# Designing a nanobody against ribonuclease VapC

The nanobody covered a largely helical surface of the bacterial ribonuclease VapC. Acidic side chains lined one stretch, next to a hydrophobic patch, while an arginine, a histidine and an aromatic loop lay further along.

Target sequence: MIFVDASALIAIITGEPGADLLADRLESDVDRLCSAMSVWETVAGLSRSYSFAPAAAQLHVERFRAALRLRLVVMGEVEMNLALEAYGRYGRGCHKAALNMGNCFAYGCARAHGARLLYLGEDFAQTDLAWAE

Starting nanobody sequence: EVQLVESGGGLVQPGGSLRLSCAASGGIDSLSMMGWFRQAPGKEREFVAAIIWADGSTAYADSVKGRFTISADNSKNTAYLQMNSLKPEDTAVYYCAKLGILRGPDWGQGTLVTVSS

A model of the two together, with the target as the first chain:
Amino acid sequence: MIFVDASALIAIITGEPGADLLADRLESDVDRLCSAMSVWETVAGLSRSYSFAPAAAQLHVERFRAALRLRLVVMGEVEMNLALEAYGRYGRGCHKAALNMGNCFAYGCARAHGARLLYLGEDFAQTDLAWAE
Amino acid sequence: EVQLVESGGGLVQPGGSLRLSCAASGGIDSLSMMGWFRQAPGKEREFVAAIIWADGSTAYADSVKGRFTISADNSKNTAYLQMNSLKPEDTAVYYCAKLGILRGPDWGQGTLVTVSS
């Protein structure tokens, strides 16, 4: 079970360095999760980084989710409490990981479902959800 | 891998029209999104237009809405960009892209469009 952070989605869609490894990891597990926040952050990142019109970015992300069967999980009280715990442990001003709100909710959703977290970059690498092969 | 070859670029006066073509060598699946991007000198590459191969759904940058039309001919594995009412600010290298799902975009070589008096 894999929860897919926006950083990984952006990297795969745009073909950034390291994207092939992320795509391999995503293909290795058919039980794939995302959240409304991860989708929103992916659309925003594509728009900012590649000058996509927001509608075009949204269309592409919707196709990605359908093709890979990403299940949209609810961010409820359990996910909120785990995101707040992550903020207190790994948040900006508390830890070198310096997790922002989106990072904390990706962490919380992954924890709530017992999922591995798929990400790109150093933020989550400094947490107890760091990817290990 | 898909190879993409753009054609139809050139010099045109303001208010003129051009039609760009993007021929794909190899299969384009029904989930593919074909896009046109452009890069003016000293600027970042920017989105122009996209079309979903299967259903013909389109999206456009605000700067080209009403002037540019993207289309596809699935029988020829070709996407087109009809550019009308061209302006000097449309001067750029235009790139075709196949926007894949799991793997990053496949890019064409680019075709130069110059809009000048």
């Amino acid at each position: 079970m894999i929860f897919v952070d926006a950083s990984a989605l952006i990297a795969i869609i745009t073909g950034e360095p390291g994207a092939d490894l992320l795509a391999d990891r995503l293909e290795s597990d058919v039980d794939r999760l995302c959240s409304a926040m991860s989708v929103w952050e992916t659309v925003a990142g594509l728009s900012r980084s590649y000058s996509f019109a927001p509608a075009a970015a949204q269309l592409h992300v919707e196709r990605f989710r359908a093709a890979l069967r990403l299940r949209l999980v609810v961010m409820g009280e359990v996910e909120m409490n785990l995101a707040l715990e992550a903020y207190g442990r790994y948040g900006r001003g508390c830890h070198k990981a310096a997790l922002n709100m989106g990072n904390c909710f990706a962490y919380g959703c992954a924890r709530a479902h017992g999922a591995r977290l798929l990400y790109l970059g150093e933020d989550f690498a400094q947490t107890d959800l760091a990817w290990a092969e | 891998e898909v190879q993409l070859v753009e054609s139809g670029g050139g010099l045109v006066q303001p208010g003129g029209s051009l039609r760009l073509s993007c021929a794909a060598s190899g299969g384009i699946d029904s989930l593919s999104m074909m896009g046109w991007f452009r890069q003016a000198p000293g600027k970042e590459r920017e989105f122009v237009a996209a079309i979903i191969w299967a259903d013909g759904s389109t999206a456009y940058a605000d700067s080209v809405k009403g002037r540019f039309t993207i289309s596809a001919d699935n029988s020829k594995n070709t996407a087109y960009l009809q550019m009308n009412s061209l302006k000097p600010e449309d001067t750029a290298v235009y790139y075709c892209a196949k926007l894949g799902i799991l793997r990053g975009p496949d890019w064409g070589q680019g075709t130069l469009v110059t809009v000048s008096s």

All structures and outcomes described here came from computation, and none was measured in the laboratory. Residues are numbered sequentially along each chain, without an antibody numbering scheme.

At the start, the binder's CDR3 loop lay across the target's acidic Asp20, Asp24 and Glu27 and its hydrophobic Phe64, Ala67 and Leu68. CDR1 and CDR2 reached the target's Arg63, and two framework phenylalanines met its Phe52. Each design was made from and compared with the baseline, the best sequence up to that point.

## S32D and I101Q

Combining S32D in CDR1 with I101Q in CDR3 left predicted binding about the same. The binder's Ile101 had packed against the target's Arg63, Phe64, Ala67 and Leu68, whereas the polar glutamine only grazed Phe64. At binder position 32, aspartate gave up serine's faint contact with Arg63. The contacts did not explain why these losses cost so little. Neither change was kept.

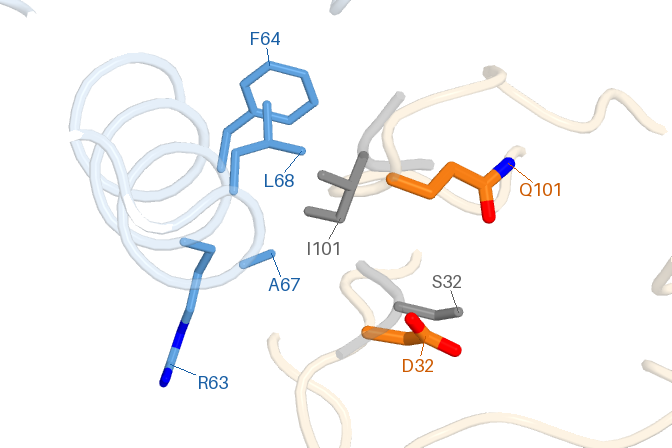
I101Q and S32D near the target's Arg63, Phe64, Ala67 and Leu68, with old side chains in gray, new ones in orange and target residues in blue. These views use one predicted model apiece and draw its polar contacts as dashes; the text counts only contacts that most of the models share.

## L31V and L99K

L31V in CDR1 and L99K in CDR3 produced a large predicted gain. The binder's Leu99 had only brushed the target's Phe52, His60 and Arg63. Lys99 instead hydrogen-bonded to the target's Ile12 backbone and lay along Ile13, Thr14 and Gly15. Lysine suits such a role, with a long carbon chain for packing and a terminal amine that donates hydrogen bonds. Binder position 31 traded a backbone hydrogen bond to Arg63 for packing against Arg63 and Phe64.

The whole pose also shifted. The binder's Met33 moved from the target's His60 to Phe52, which binder Ala50 now touched too. Framework Phe37 and Phe47 left Phe52, and Phe47 met the target's Tyr50. The gain could not be assigned to either change alone, and both entered the baseline.

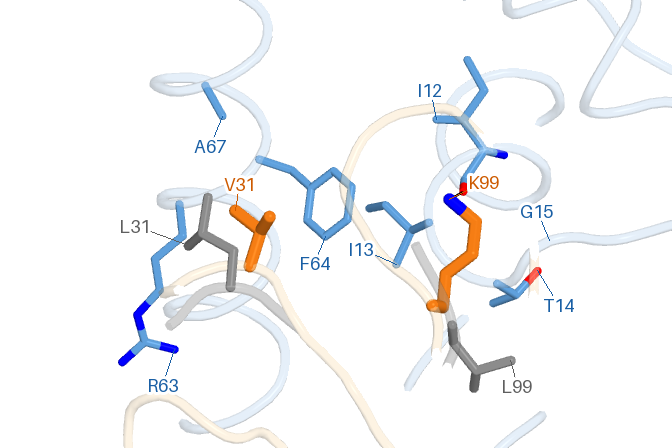
L99K and L31V, with the old binder laid onto the new pose, beside target residues Ile12 to Gly15, Arg63, Phe64 and Ala67.

## A50L and R103I

Predicted binding was weaker with A50L in CDR2 and R103I in CDR3. The binder's Arg103 had formed salt bridges with the target's Asp24 and Glu27, hydrogen-bonded to the Asp20 backbone and packed against Ala23. Isoleucine, short and nonpolar, held no steady contact there. Binder Leu50 added the target's Tyr50 to its Phe52 contact, and binder Met33 regained His60, but this extra packing apparently could not replace the polar network. The baseline stood.

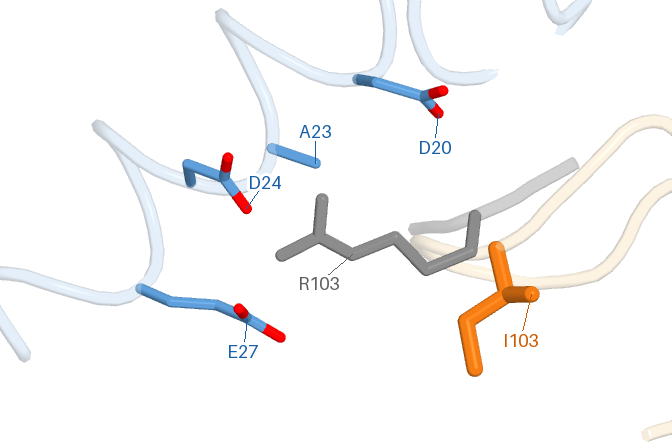
R103I beside the target's Asp20, Ala23, Asp24 and Glu27.

## S30D

On its own, S30D in CDR1 made no real difference to predicted binding. Serine and aspartate both merely skimmed the target's Arg63. A nearby opposite charge does not guarantee a salt bridge, which also needs the right distance and geometry. Serine stayed.

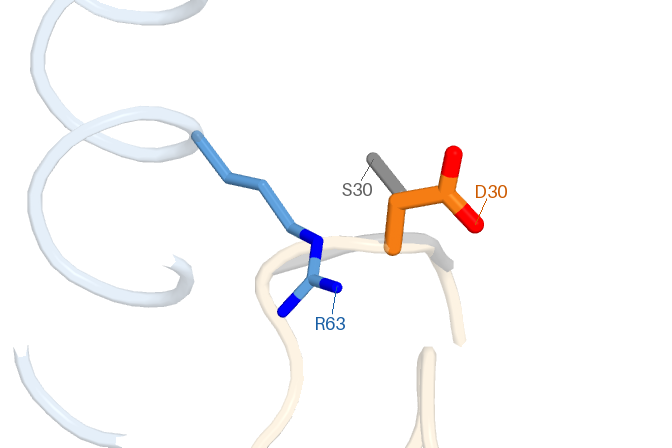
S30D near the target's Arg63.

## L102M and R103E

The neighboring CDR3 changes L102M and R103E brought a predicted loss. The binder's Met102 preserved leucine's contacts with the target's Ala23, Glu27 and Leu68 and added Leu26. Binder Glu103, however, lost all of arginine's steady contacts. Placing a negative charge beside the target's Asp20, Asp24 and Glu27 was the likelier cause, since like charges repel. Both changes were dropped.

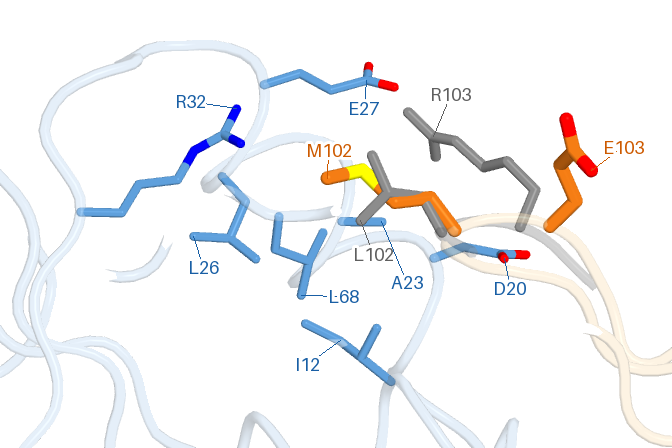
L102M and R103E, with target residues including Asp20, Ala23, Leu26, Glu27 and Leu68.

## G104V

G104V in CDR3 weakened predicted binding. The binder's Gly104 had lain lightly against the target's Gly15 and Asp20. Valine packed against Asp20, but the adjacent binder Arg103 lost its hydrogen bond to that residue's backbone and its salt bridge with Asp24. Glycine takes little room and permits unusual backbone angles, so it probably let the loop present its neighbor well. It was retained.

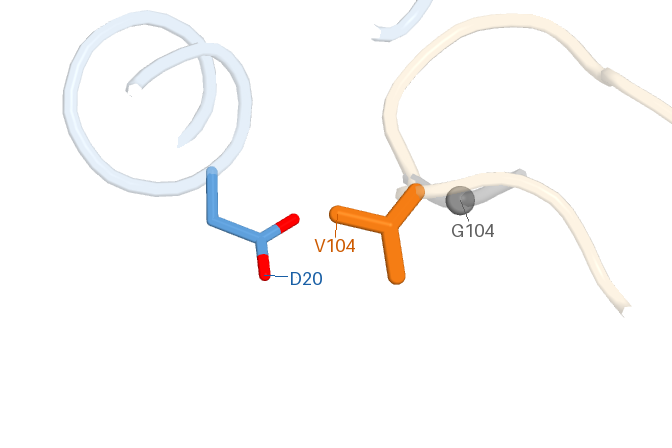
G104V next to the target's Asp20.

## M33L

With M33L in CDR1, predicted binding held roughly steady. Both side chains packed against the target's Phe52, and the binder's Ile52 picked up a contact with target Ala56. One medium-sized hydrophobic residue seemed to serve as well as the other, and methionine remained in the baseline.

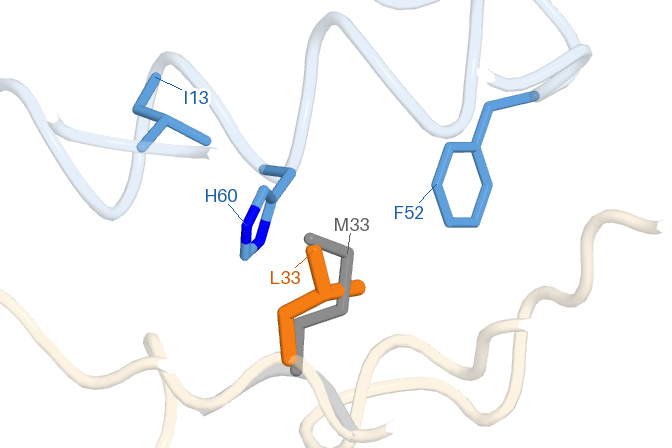
M33L among the target's Ile13, Phe52 and His60.

## T58D and A59F

A predicted loss followed the CDR2 changes T58D and A59F. The binder's Ala59 had fitted against the target's Ser51 and Phe52, but phenylalanine touched only Phe52. Binder Asp58 lost threonine's marginal contact with that ring. Nearby, the binder's Phe47 came away from target Tyr50, and its Ala50 from Phe52. The bulky new ring may have propped the surfaces apart, although it was not tested alone. The pair was discarded.

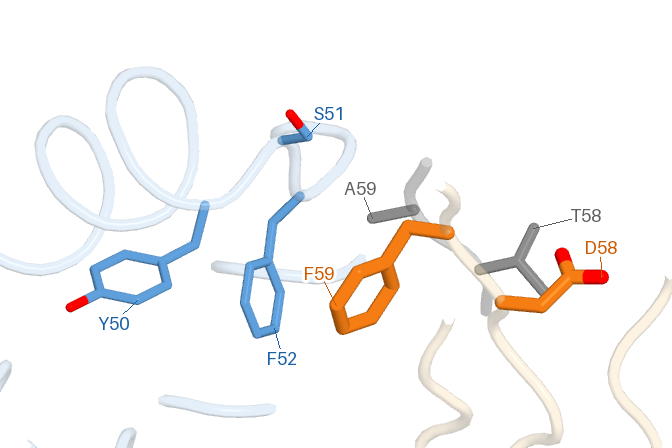
A59F and T58D beside the target's Tyr50, Ser51 and Phe52.

## I101L

Predicted binding became stronger with I101L in CDR3. In the shifted pose, the binder's Ile101 had packed against the target's Ala67 and Leu68. Leucine kept both and also reached Phe64. The two residues are the same size, but leucine branches one carbon further from the backbone, a shape that appeared to fit this hydrophobic patch more fully. Leu101 was carried forward.

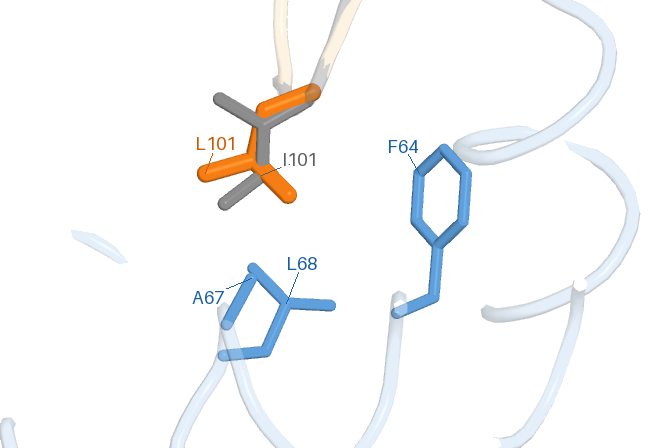
I101L against the target's Phe64, Ala67 and Leu68.

## V31L and L101V

Making V31L in CDR1 together with L101V in CDR3 gave weaker predicted binding. Binder position 31 packed against the target's Arg63 and Phe64 with either residue. The shorter Val101 still touched the target's Phe64 and Leu68 but lost Ala67. Thinner coverage of the patch may have contributed, though a poorer fit of binder Leu31 could not be excluded. The baseline was unchanged.

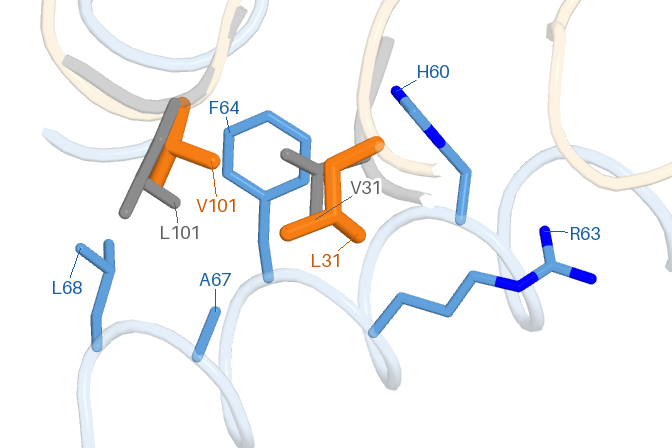
L101V and V31L with the target's His60, Arg63, Phe64, Ala67 and Leu68.

## A59G and R103Y

A59G in CDR2 and R103Y in CDR3 yielded a predicted gain. The binder's Tyr103 gave up arginine's salt bridges and backbone hydrogen bond, but packed along the target's Asp20, Ala23, Asp24 and Glu27 and hydrogen-bonded to Asp24 and Glu27. The acidic stretch thus accepted a neutral residue offering a broad ring and a hydrogen-bond donor.

Binder Gly59 only grazed the target's Tyr50, Ser51 and Phe52, where alanine had packed against Phe52. Two backbone hydrogen bonds also appeared, from binder Tyr60 to target Ser51 and from binder Gly104 to target Asp20. Removing the methyl group may have allowed a closer approach to Ser51. The two changes could not be credited separately, and both joined the baseline.

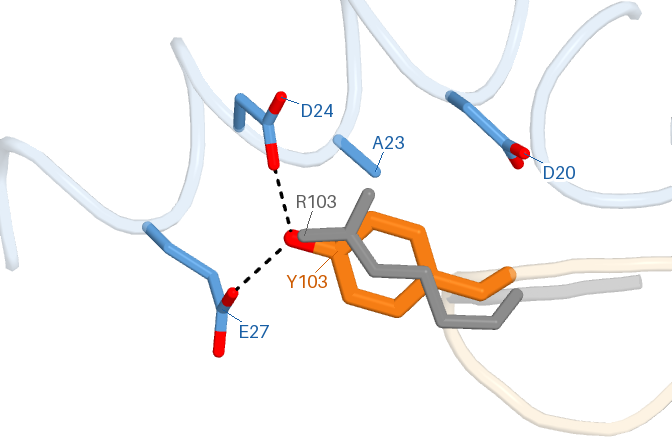
R103Y alongside the target's Asp20, Ala23, Asp24 and Glu27.

## A50M and L101T

The design with A50M in CDR2 and L101T in CDR3 was predicted to bind about as well as the baseline. The binder's small, polar Thr101 kept only the target's Leu68, losing Phe64 and Ala67. Meanwhile, binder Met50 reached the target's Tyr50 as well as Phe52, and binder Met33 gained Ile13 and His60. Packing added in one place may have offset packing lost in another. Neither change was adopted.

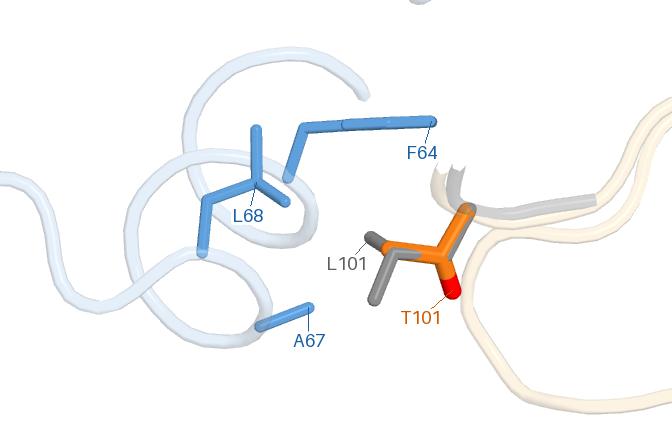
L101T near the target's Phe64, Ala67 and Leu68.

## L102K

L102K in CDR3 was essentially neutral for predicted binding. Lysine kept leucine's packing against the target's Ala23 and Glu27 but lost Leu68, and the binder's Tyr103 lost its hold on Glu27. A positive charge near the acidic stretch might have compensated, although no salt bridge appeared. Leucine was kept.

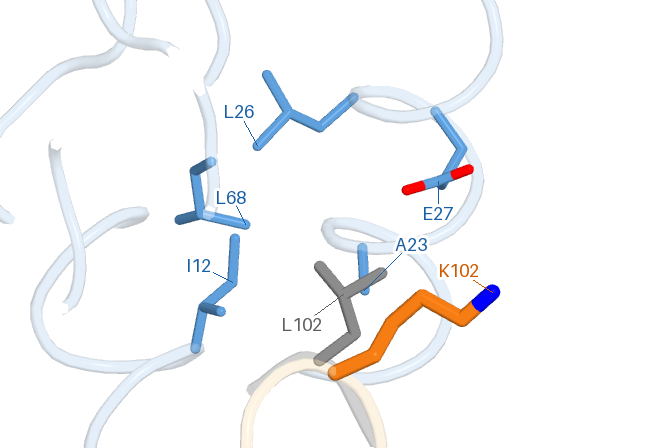
L102K with the target's Ile12, Ala23, Leu26, Glu27 and Leu68.

## S30Y and G59I

Pairing S30Y in CDR1 with G59I in CDR2 weakened predicted binding. The binder's Tyr30, like serine, scarcely met the target's Arg63. Binder Ile59 packed against the target's Ser51 and Phe52, but the backbone hydrogen bond from binder Tyr60 to Ser51 disappeared. The binder's Met33 and Phe47 also lost target Tyr50, while its Asp55 gained contact with Arg63. Bulk at position 59 again seemed to disturb the surrounding contacts, and the baseline was retained.

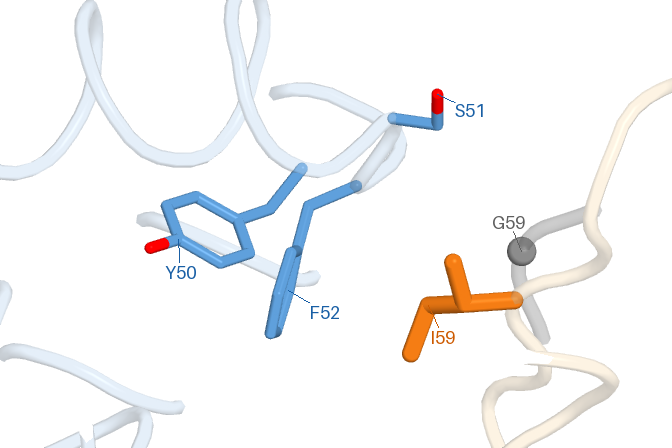
G59I against the target's Tyr50, Ser51 and Phe52.

## G59I and K99M

G59I in CDR2 with K99M in CDR3 caused a large predicted loss. The binder could not be placed reliably on the target, so its new contacts were unknown. Methionine resembles lysine in shape but lacks the amine suited to hydrogen bonding with the target's Ile12 backbone. Since G59I had cost less when paired with S30Y, losing the binder's Lys99 probably added to the damage. Neither change was kept.

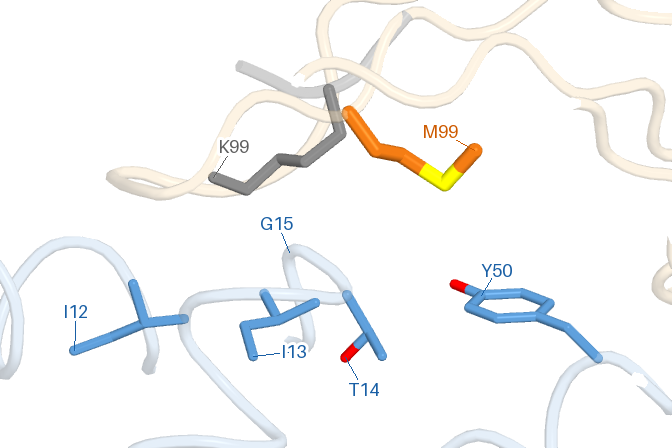
K99M, with the variant laid onto the earlier design's pose, beside the target's Ile12 to Gly15 and Tyr50.

## M33E and G59F

Predicted binding was far weaker with M33E in CDR1 and G59F in CDR2. Again, no trustworthy pose emerged. The binder's Met33 had packed against the target's Tyr50 and Phe52, where a charged glutamate would be costly to bury. Phenylalanine also put bulk where binder Gly59 had lain near the same loop. Either change, or both, could have been responsible, and both were dropped.

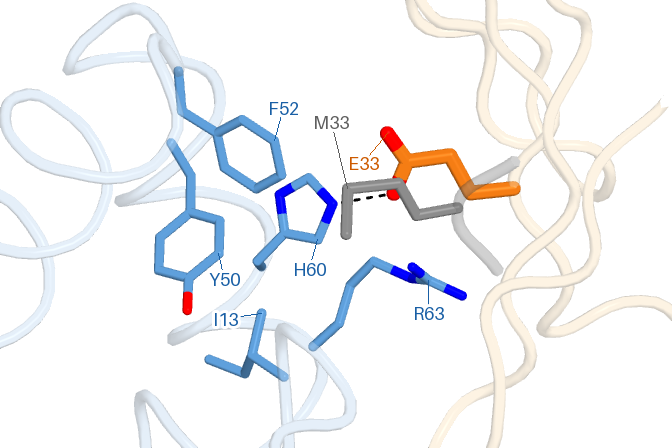
M33E with the target's Ile13, Tyr50, Phe52, His60 and Arg63.

## S30D and V31M

The CDR1 changes S30D and V31M gave neither a clear predicted gain nor a loss. The binder's Asp30 again only skimmed the target's Arg63, and binder Met31 packed against Arg63 and Phe64 just as valine had. The longer side chain found no additional partner, and the baseline stayed.

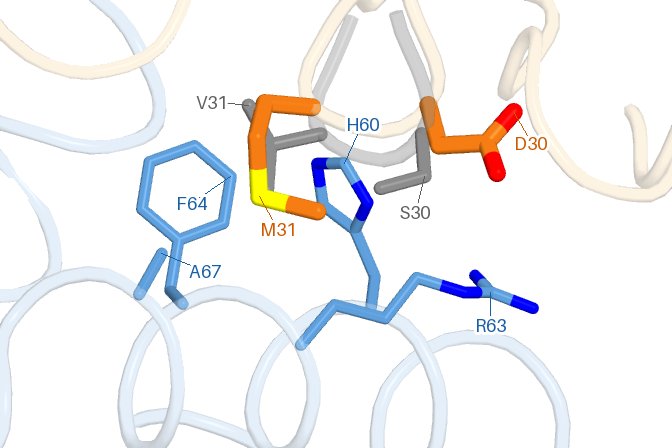
V31M and S30D near the target's His60, Arg63, Phe64 and Ala67.

## The final design

The best design overall carried L31V, A59G, L99K, I101L and R103Y. Its predicted binding was far stronger than that of the starting nanobody, and its interface was modelled with confidence.

Final nanobody sequence: EVQLVESGGGLVQPGGSLRLSCAASGGIDSVSMMGWFRQAPGKEREFVAAIIWADGSTGYADSVKGRFTISADNSKNTAYLQMNSLKPEDTAVYYCAKKGLLYGPDWGQGTLVTVSS

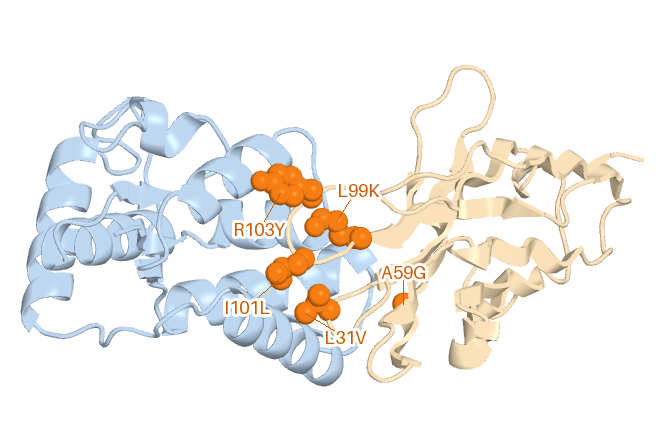
The whole final complex, with the target in pale blue, the binder in pale orange and side chains that differ from the start as orange spheres.

## What this target wants from a binder

CDR3 carried much of the modelled interface. The predictions favored lysine at binder position 99, reaching the target's Ile12 backbone, and leucine at 101, covering Phe64, Ala67 and Leu68, although polar residues at 101 were tolerated in some pairings. Position 102 accepted leucine or lysine. At 103, the target's acidic stretch suited a long side chain able to donate hydrogen bonds, with tyrosine in the best design and arginine before it. Glycine at 104 appeared to leave room for those bonds.

Around the target's Tyr50, Ser51 and Phe52, the predictions favored a medium-sized hydrophobic residue at binder position 33 and very little side chain at 59. Valine or methionine at binder position 31 covered the target's Arg63 and Phe64. Binder Asp55 supplied a salt bridge to Arg63 in the final model, whereas position 30 offered little.

The features to avoid, mostly inferred from paired changes, were bulk at binder positions 59 or 104, an acidic or short nonpolar residue at 103, a negative charge at 33 and loss of the amine at 99. Overall, the predictions favored side chains that fitted their own patch while preserving their neighbors' packing and hydrogen bonds.